# Fitting a minibinder to a helical site on a diguanylate cyclase

The site on this Comamonadaceae diguanylate cyclase posed a problem of mixed chemistry. Its exposed helical surface placed valines, leucines and alanines beside arginines and glutamines, so a binder had to cover hydrophobic side chains while accommodating their polar neighbours.

Target sequence: MTKDVTELVARAQELRQQAHHDALTGLLNRRAGEQQLQRCQRAAQLECQGYALILADIDNFKSINDRFGHEEGDRVLQRCAALLSRKVRSGDALIRWGGEEFLIVLPGCKLAAAQELAERIRRTMACEQDAVVGTITLSLGVGAWQPGECSSTLLRRTDQALYRAKTSGRNQVAVAP

Starting 73-residue minibinder: SLDAIKEVIEIFKDLLYEGVPLDLSQYEEAAEILEEAIEEVEENYGGSAEEYIEELEGDLEYAEKKIELLEAQ

All structures and effects on binding were inferred by computation, and none was measured.

Initially, binder helix 1 lay along the target from V5 to R16, the following loop reached target R31 and Q35, and helix 2 ran back toward the target's N terminus. Each round was built on and compared with the best sequence up to that point, called the working design.

## Round 1: A4P and E40V

Predicted affinity after A4P and E40V was about that of the starting design. In helix 1, proline rested against target V5 just as alanine had. In helix 2, glutamate had touched target K3, D4 and V5, whereas valine touched K3 and L8, apparently an even exchange. The starting sequence remained the working design.

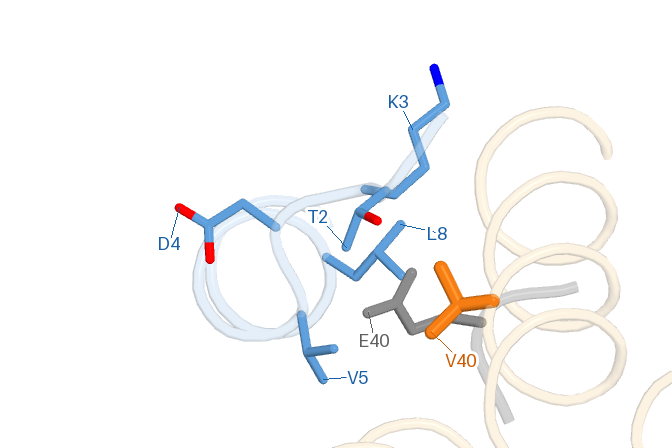
E40V beside target K3, D4, V5 and L8, with the old side chain in gray, the new one in orange and target residues in blue. Throughout, dashed lines are the polar contacts of just the one model drawn; the text goes by what most predictions agree on, which may be fewer bonds.

## Round 2: Q26E and E36M

The computed effect of Q26E with E36M was positive for binding. Both sat in helix 2. Binder E26 kept glutamine's contact with target L15 and added a salt bridge to target R31. Binder M36 stayed against target L8 but gave up the salt bridge to target R11, which paired with binder E29 instead. Binder L15 also gained contact with target R16, and binder V20 with target H20.

An acid facing arginine and a hydrophobic chain facing leucine were both plausible benefits, though their shares could not be separated. Both substitutions were carried forward.

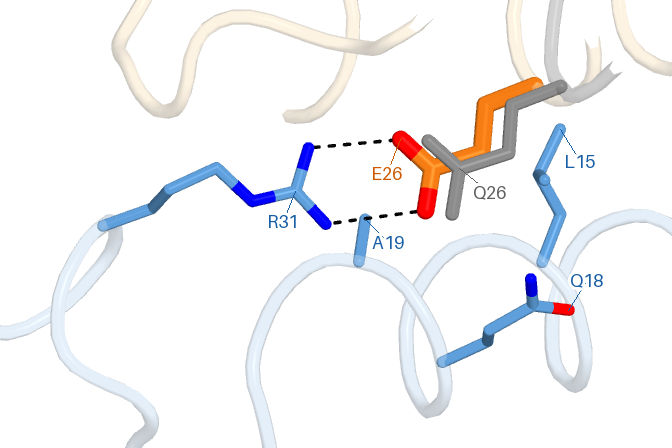
Q26E with target L15, Q18, A19 and R31.

## Round 3: E29R and Y45R

The E29R and Y45R variant reduced predicted binding relative to the working design. In helix 2, R29 still met target L15 and hydrogen-bonded to target Q18, but the salt bridge to target R11 disappeared. Binder V20 also lost target H20. Position 45 had no consistent contact with either side chain. Placing a positive charge near target R11 may have been the cost, and the pair was dropped.

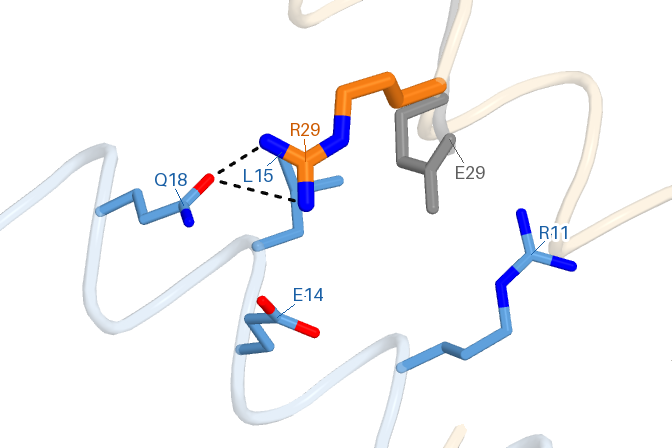
E29R among target R11, E14, L15 and Q18.

## Round 4: F12V and L15E

Modelled affinity decreased following F12V and L15E, both in helix 1. Phenylalanine had covered target A12, which the shorter valine only grazed. Glutamate retained leucine's contacts with target L15 and R16, adding a salt bridge to that arginine and a hydrogen bond to target H20.

Further along the helix, however, binder A4 lost target V5, and binder E7 lost target V9 and Q13. The new polar bonds apparently did not make up for poorer packing, and neither substitution was kept.

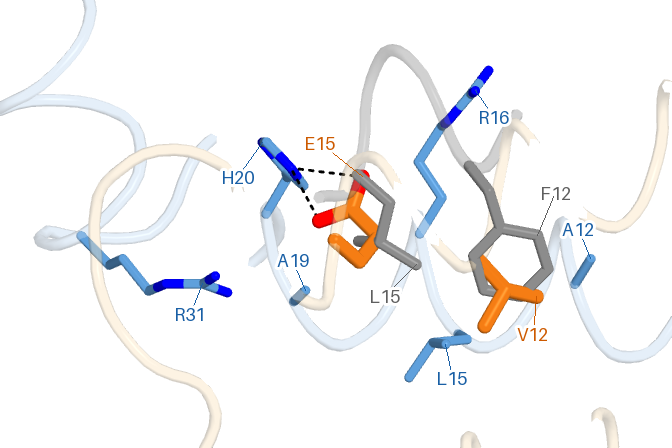
L15E and F12V facing target A12, L15, R16 and H20.

## Round 5: V8W and G19Q

Against the working design, V8W with G19Q was computed to be negative for binding. In helix 1, tryptophan reached target A12 as well as valine's partners, target L8 and V9. The loop glutamine brushed target Q35, as glycine had, and also Q38.

Binder I11 and E18 gained hydrogen bonds, but binder A4 and I5 came off target V5, and binder E7 off target V9. The bulky ring may have levered the start of the helix away. The working design stayed as it was.

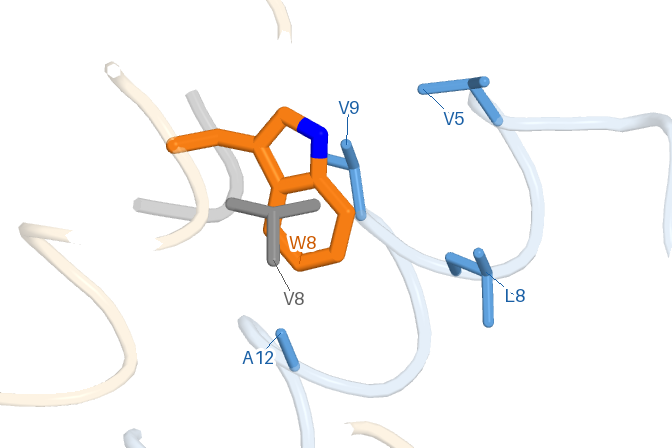
V8W beside target V5, L8, V9 and A12.

## Round 6: M36Y and E43Y

M36Y with E43Y did essentially nothing to predicted binding. In helix 2, Y36 preserved methionine's contact with target L8 and hydrogen-bonded to target D4. Binder Y43 reached target M1, where glutamate had had no stable partner. Meanwhile binder I5 lost target V5 and binder N44 lost target M1, so gains and losses may have cancelled. The pair was not adopted.

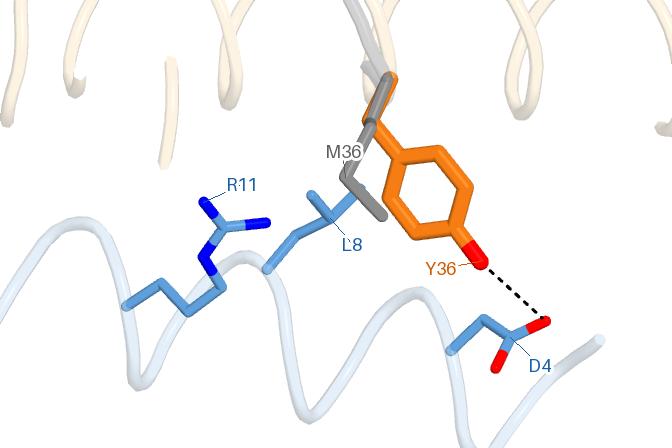
M36Y with target D4, L8 and R11.

## Round 7: M36K and A37P

Expected affinity fell sharply after M36K and A37P. Binder M36 had lain against target L8, with A37 at the edge of that contact. The variant could not be placed reliably on the target, so its contacts offered no explanation. Proline could have disrupted helix 2, and lysine could have been unwelcome near target L8 and R11. Both were discarded.

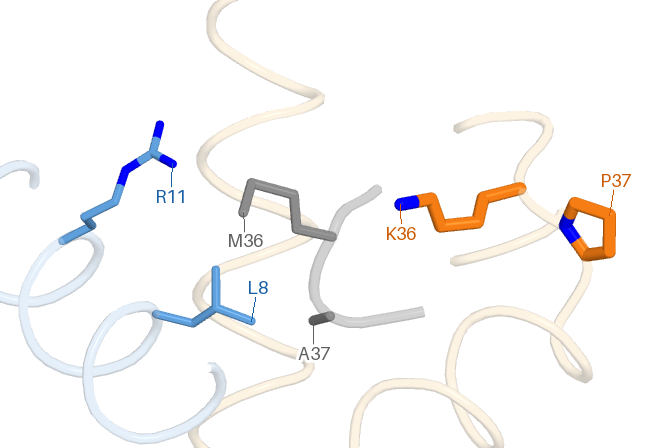
M36K and A37P laid onto the earlier design's pose, near target L8 and R11.

## Round 8: S1M and V8W

The computed outcome of S1M with V8W was strongly negative for binding. Binder S1 had only skimmed target T2 and V5, while binder V8 had fitted against target L8 and V9. No dependable binding arrangement emerged for the variant, and it was set aside. Crowding by tryptophan would agree with round 5, although the contacts did not explain the larger loss here.

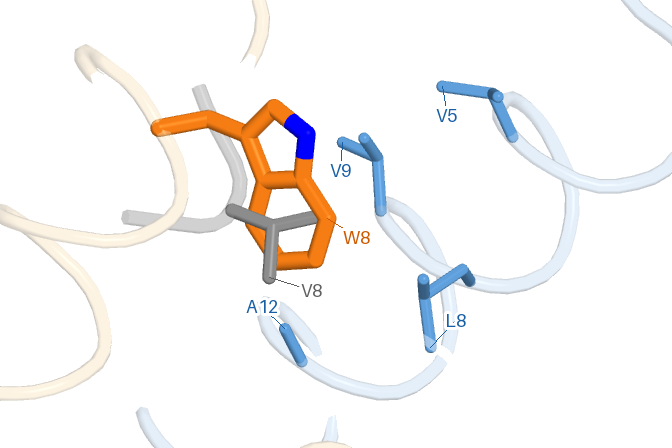
V8W and the surrounding target V5, L8, V9 and A12.

## Round 9: L15Q and E26L

The L15Q and E26L variant greatly reduced modelled binding. Its position on the target was uncertain, leaving only the old contacts to reason from. Glutamine made the helix 1 surface facing target L15 and R16 more polar, and leucine in helix 2 removed the charge that had paired with target R31. Either could have mattered, and neither was retained.

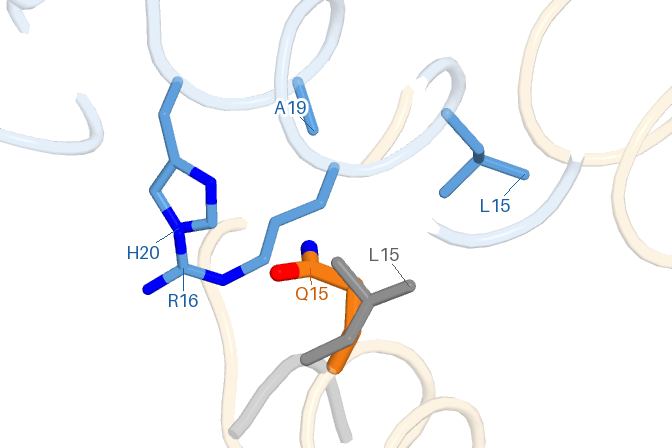
L15Q near target L15, R16, A19 and H20.

## Round 10: L15I and I33R

Predicted affinity dropped steeply following L15I and I33R, and no trustworthy complex was obtained. Binder I33 in helix 2 had covered target R11 and A12, so arginine probably brought like charges together at a packed site. Isoleucine at binder position 15 remained hydrophobic, but its branching near the backbone might have fitted target L15 and R16 less well. The pair was rejected.

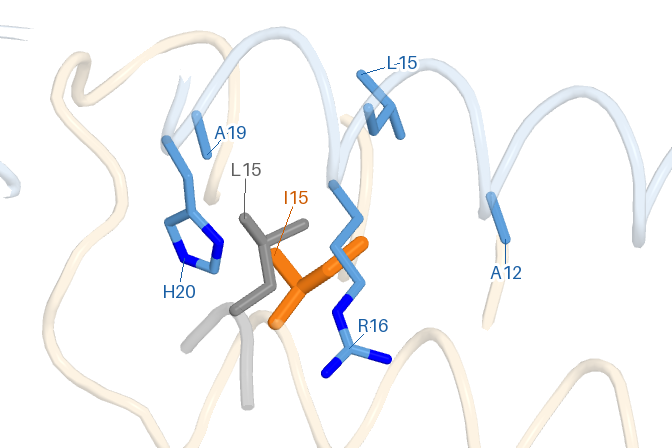
L15I with target A12, L15, R16, A19 and H20.

## Round 11: I11H and I33A

I11H with I33A came out strongly negative for computed binding. The two isoleucines had approached target A12 from different helices, with binder I11 also touching target Q13 and R16, and binder I33 touching target R11. The variant had no well-defined placement. A polar ring and a much smaller side chain plausibly stripped away that hydrophobic cover, and the working design kept its isoleucines.

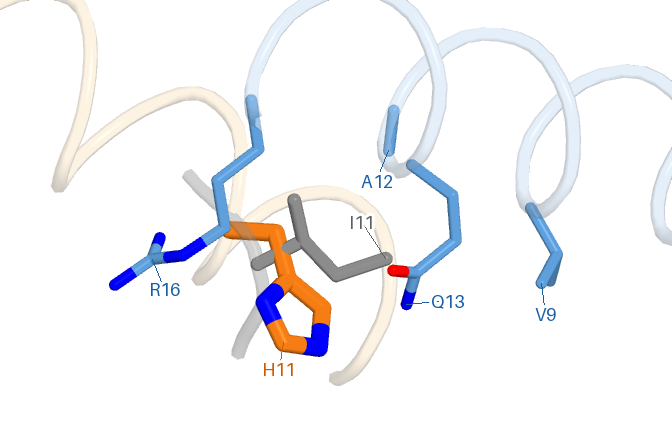
I11H beside target V9, A12, Q13 and R16.

## Round 12: D23E and E29Q

D23E with E29Q made essentially no difference to predicted binding. Either acid at loop position 23 only grazed target R31. Binder Q29 still lay against target L15 but lacked the salt bridge to target R11. That bridge therefore seemed dispensable, suggesting that round 3 had suffered from an added arginine more than from the missing acid. Neither substitution was carried forward.

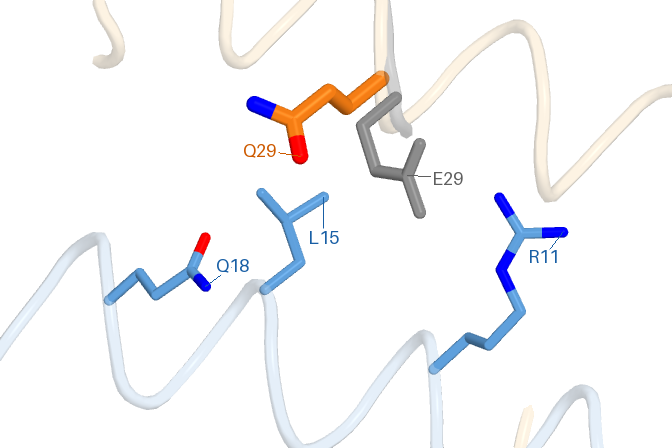
E29Q with target R11, L15 and Q18.

## Round 13: A4P and D23H

Modelled affinity increased after A4P and D23H. Proline kept alanine's contact with target V5, near the start of helix 1, where proline is generally easier to accommodate than mid-helix. In the loop, histidine settled against target R31, which aspartate had scarcely reached, and binder V20 gained target Q35.

These contacts and the flat result of round 1 hinted at histidine as the contributor, but it was never tested alone. Both substitutions entered the working design.

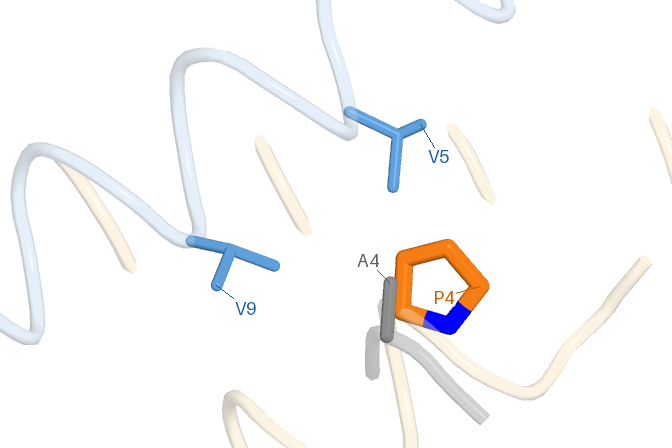
A4P near target V5 and V9.

## Round 14: V8L and E40V

Compared with the updated working design, V8L with E40V was computed to be positive for binding. Leucine met target V9 as valine had, while binder position 40 switched from target V5 to D4. Binder E18 gained a salt bridge to target R39, and binder V20 lost target A19.

Leucine favors helices and may have added useful volume without tryptophan's bulk, though the contacts did not settle which substitution helped. Both were kept.

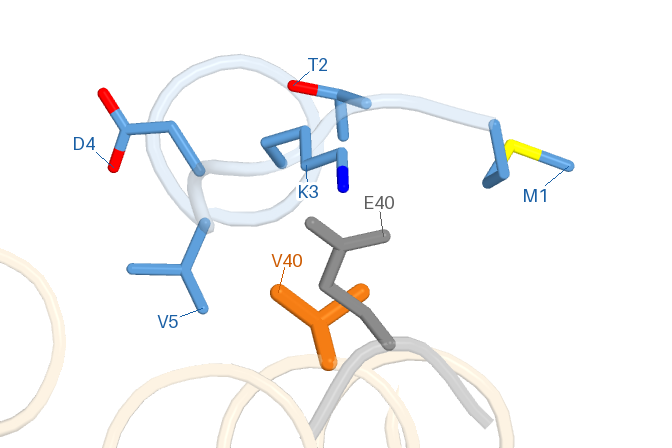
E40V alongside target M1, T2, K3, D4 and V5.

## Round 15: E7K and E26T

The E7K and E26T variant severely reduced predicted binding. In helix 1, lysine still touched target V9, but it lost glutamate's hydrogen bond to target Q13 and put a positive charge near target R16. In helix 2, threonine kept target L15 while losing target A19 and the salt bridge to target R31.

Binder L15 also lost target R16, and binder V20 lost target H20 and A32. New contacts from binder D14 to target R39 and binder V40 to target K3 apparently could not offset the poorer charge matching. The pair was dropped.

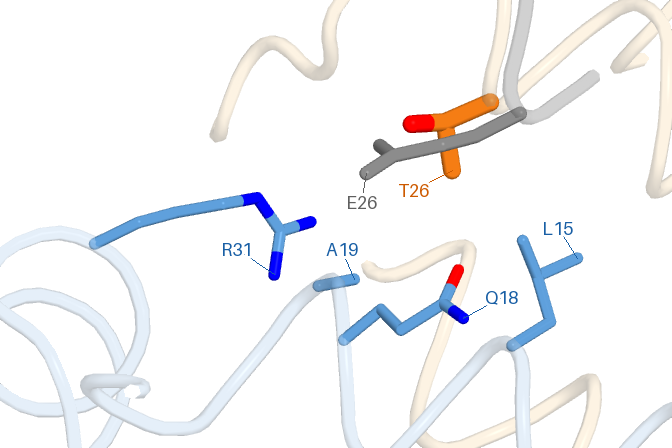
E26T facing target L15, Q18, A19 and R31.

## The final design

The best design came from round 14. It carried A4P, V8L, D23H, Q26E, E36M and E40V, and its predicted binding was far better than that of the start.

Final sequence: SLDPIKELIEIFKDLLYEGVPLHLSEYEEAAEILEMAIEVVEENYGGSAEEYIEELEGDLEYAEKKIELLEAQ

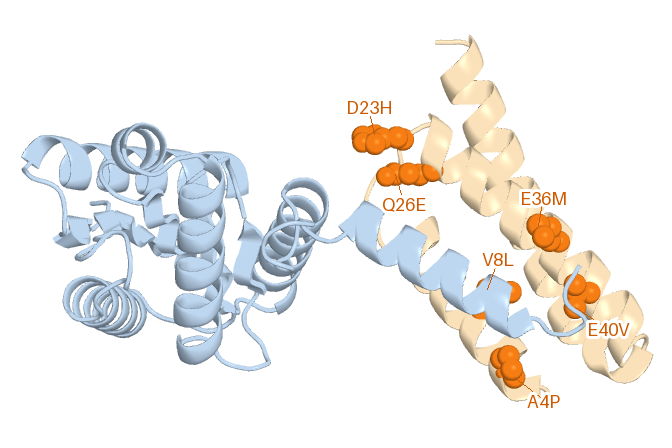
The whole final complex, with the target in pale blue, the binder in pale orange and side chains that differ from the start as orange spheres.

## What this target wanted from a binder

Because substitutions came in pairs, the preferences at single positions remained inferences. The predictions favored a hydrophobic face over target V5, L8, V9, A12 and L15. The binder supplied I5, L8, I11, F12 and L15 from helix 1, with I33 and M36 from helix 2. A medium aliphatic side chain suited binder position 8, and methionine or tyrosine suited position 36.

Around that face, the predictions favored acidic or neutral partners for the target's arginines. Target R31 was met by binder E26, V20, H23 and the backbone of P21. Binder E7 hydrogen-bonded to target Q13, while binder D14, E18 and E32 paired with target R16, R39 and R11, respectively. Binder position 29 accepted glutamate or glutamine.

The predictions disfavored binders with positive charge at positions 7, 29, 33 or 36, tryptophan at 8, proline inside helix 2, or loss of the acid at 26. They also disfavored smaller or more polar residues at the hydrophobic centre, even when these brought an extra salt bridge.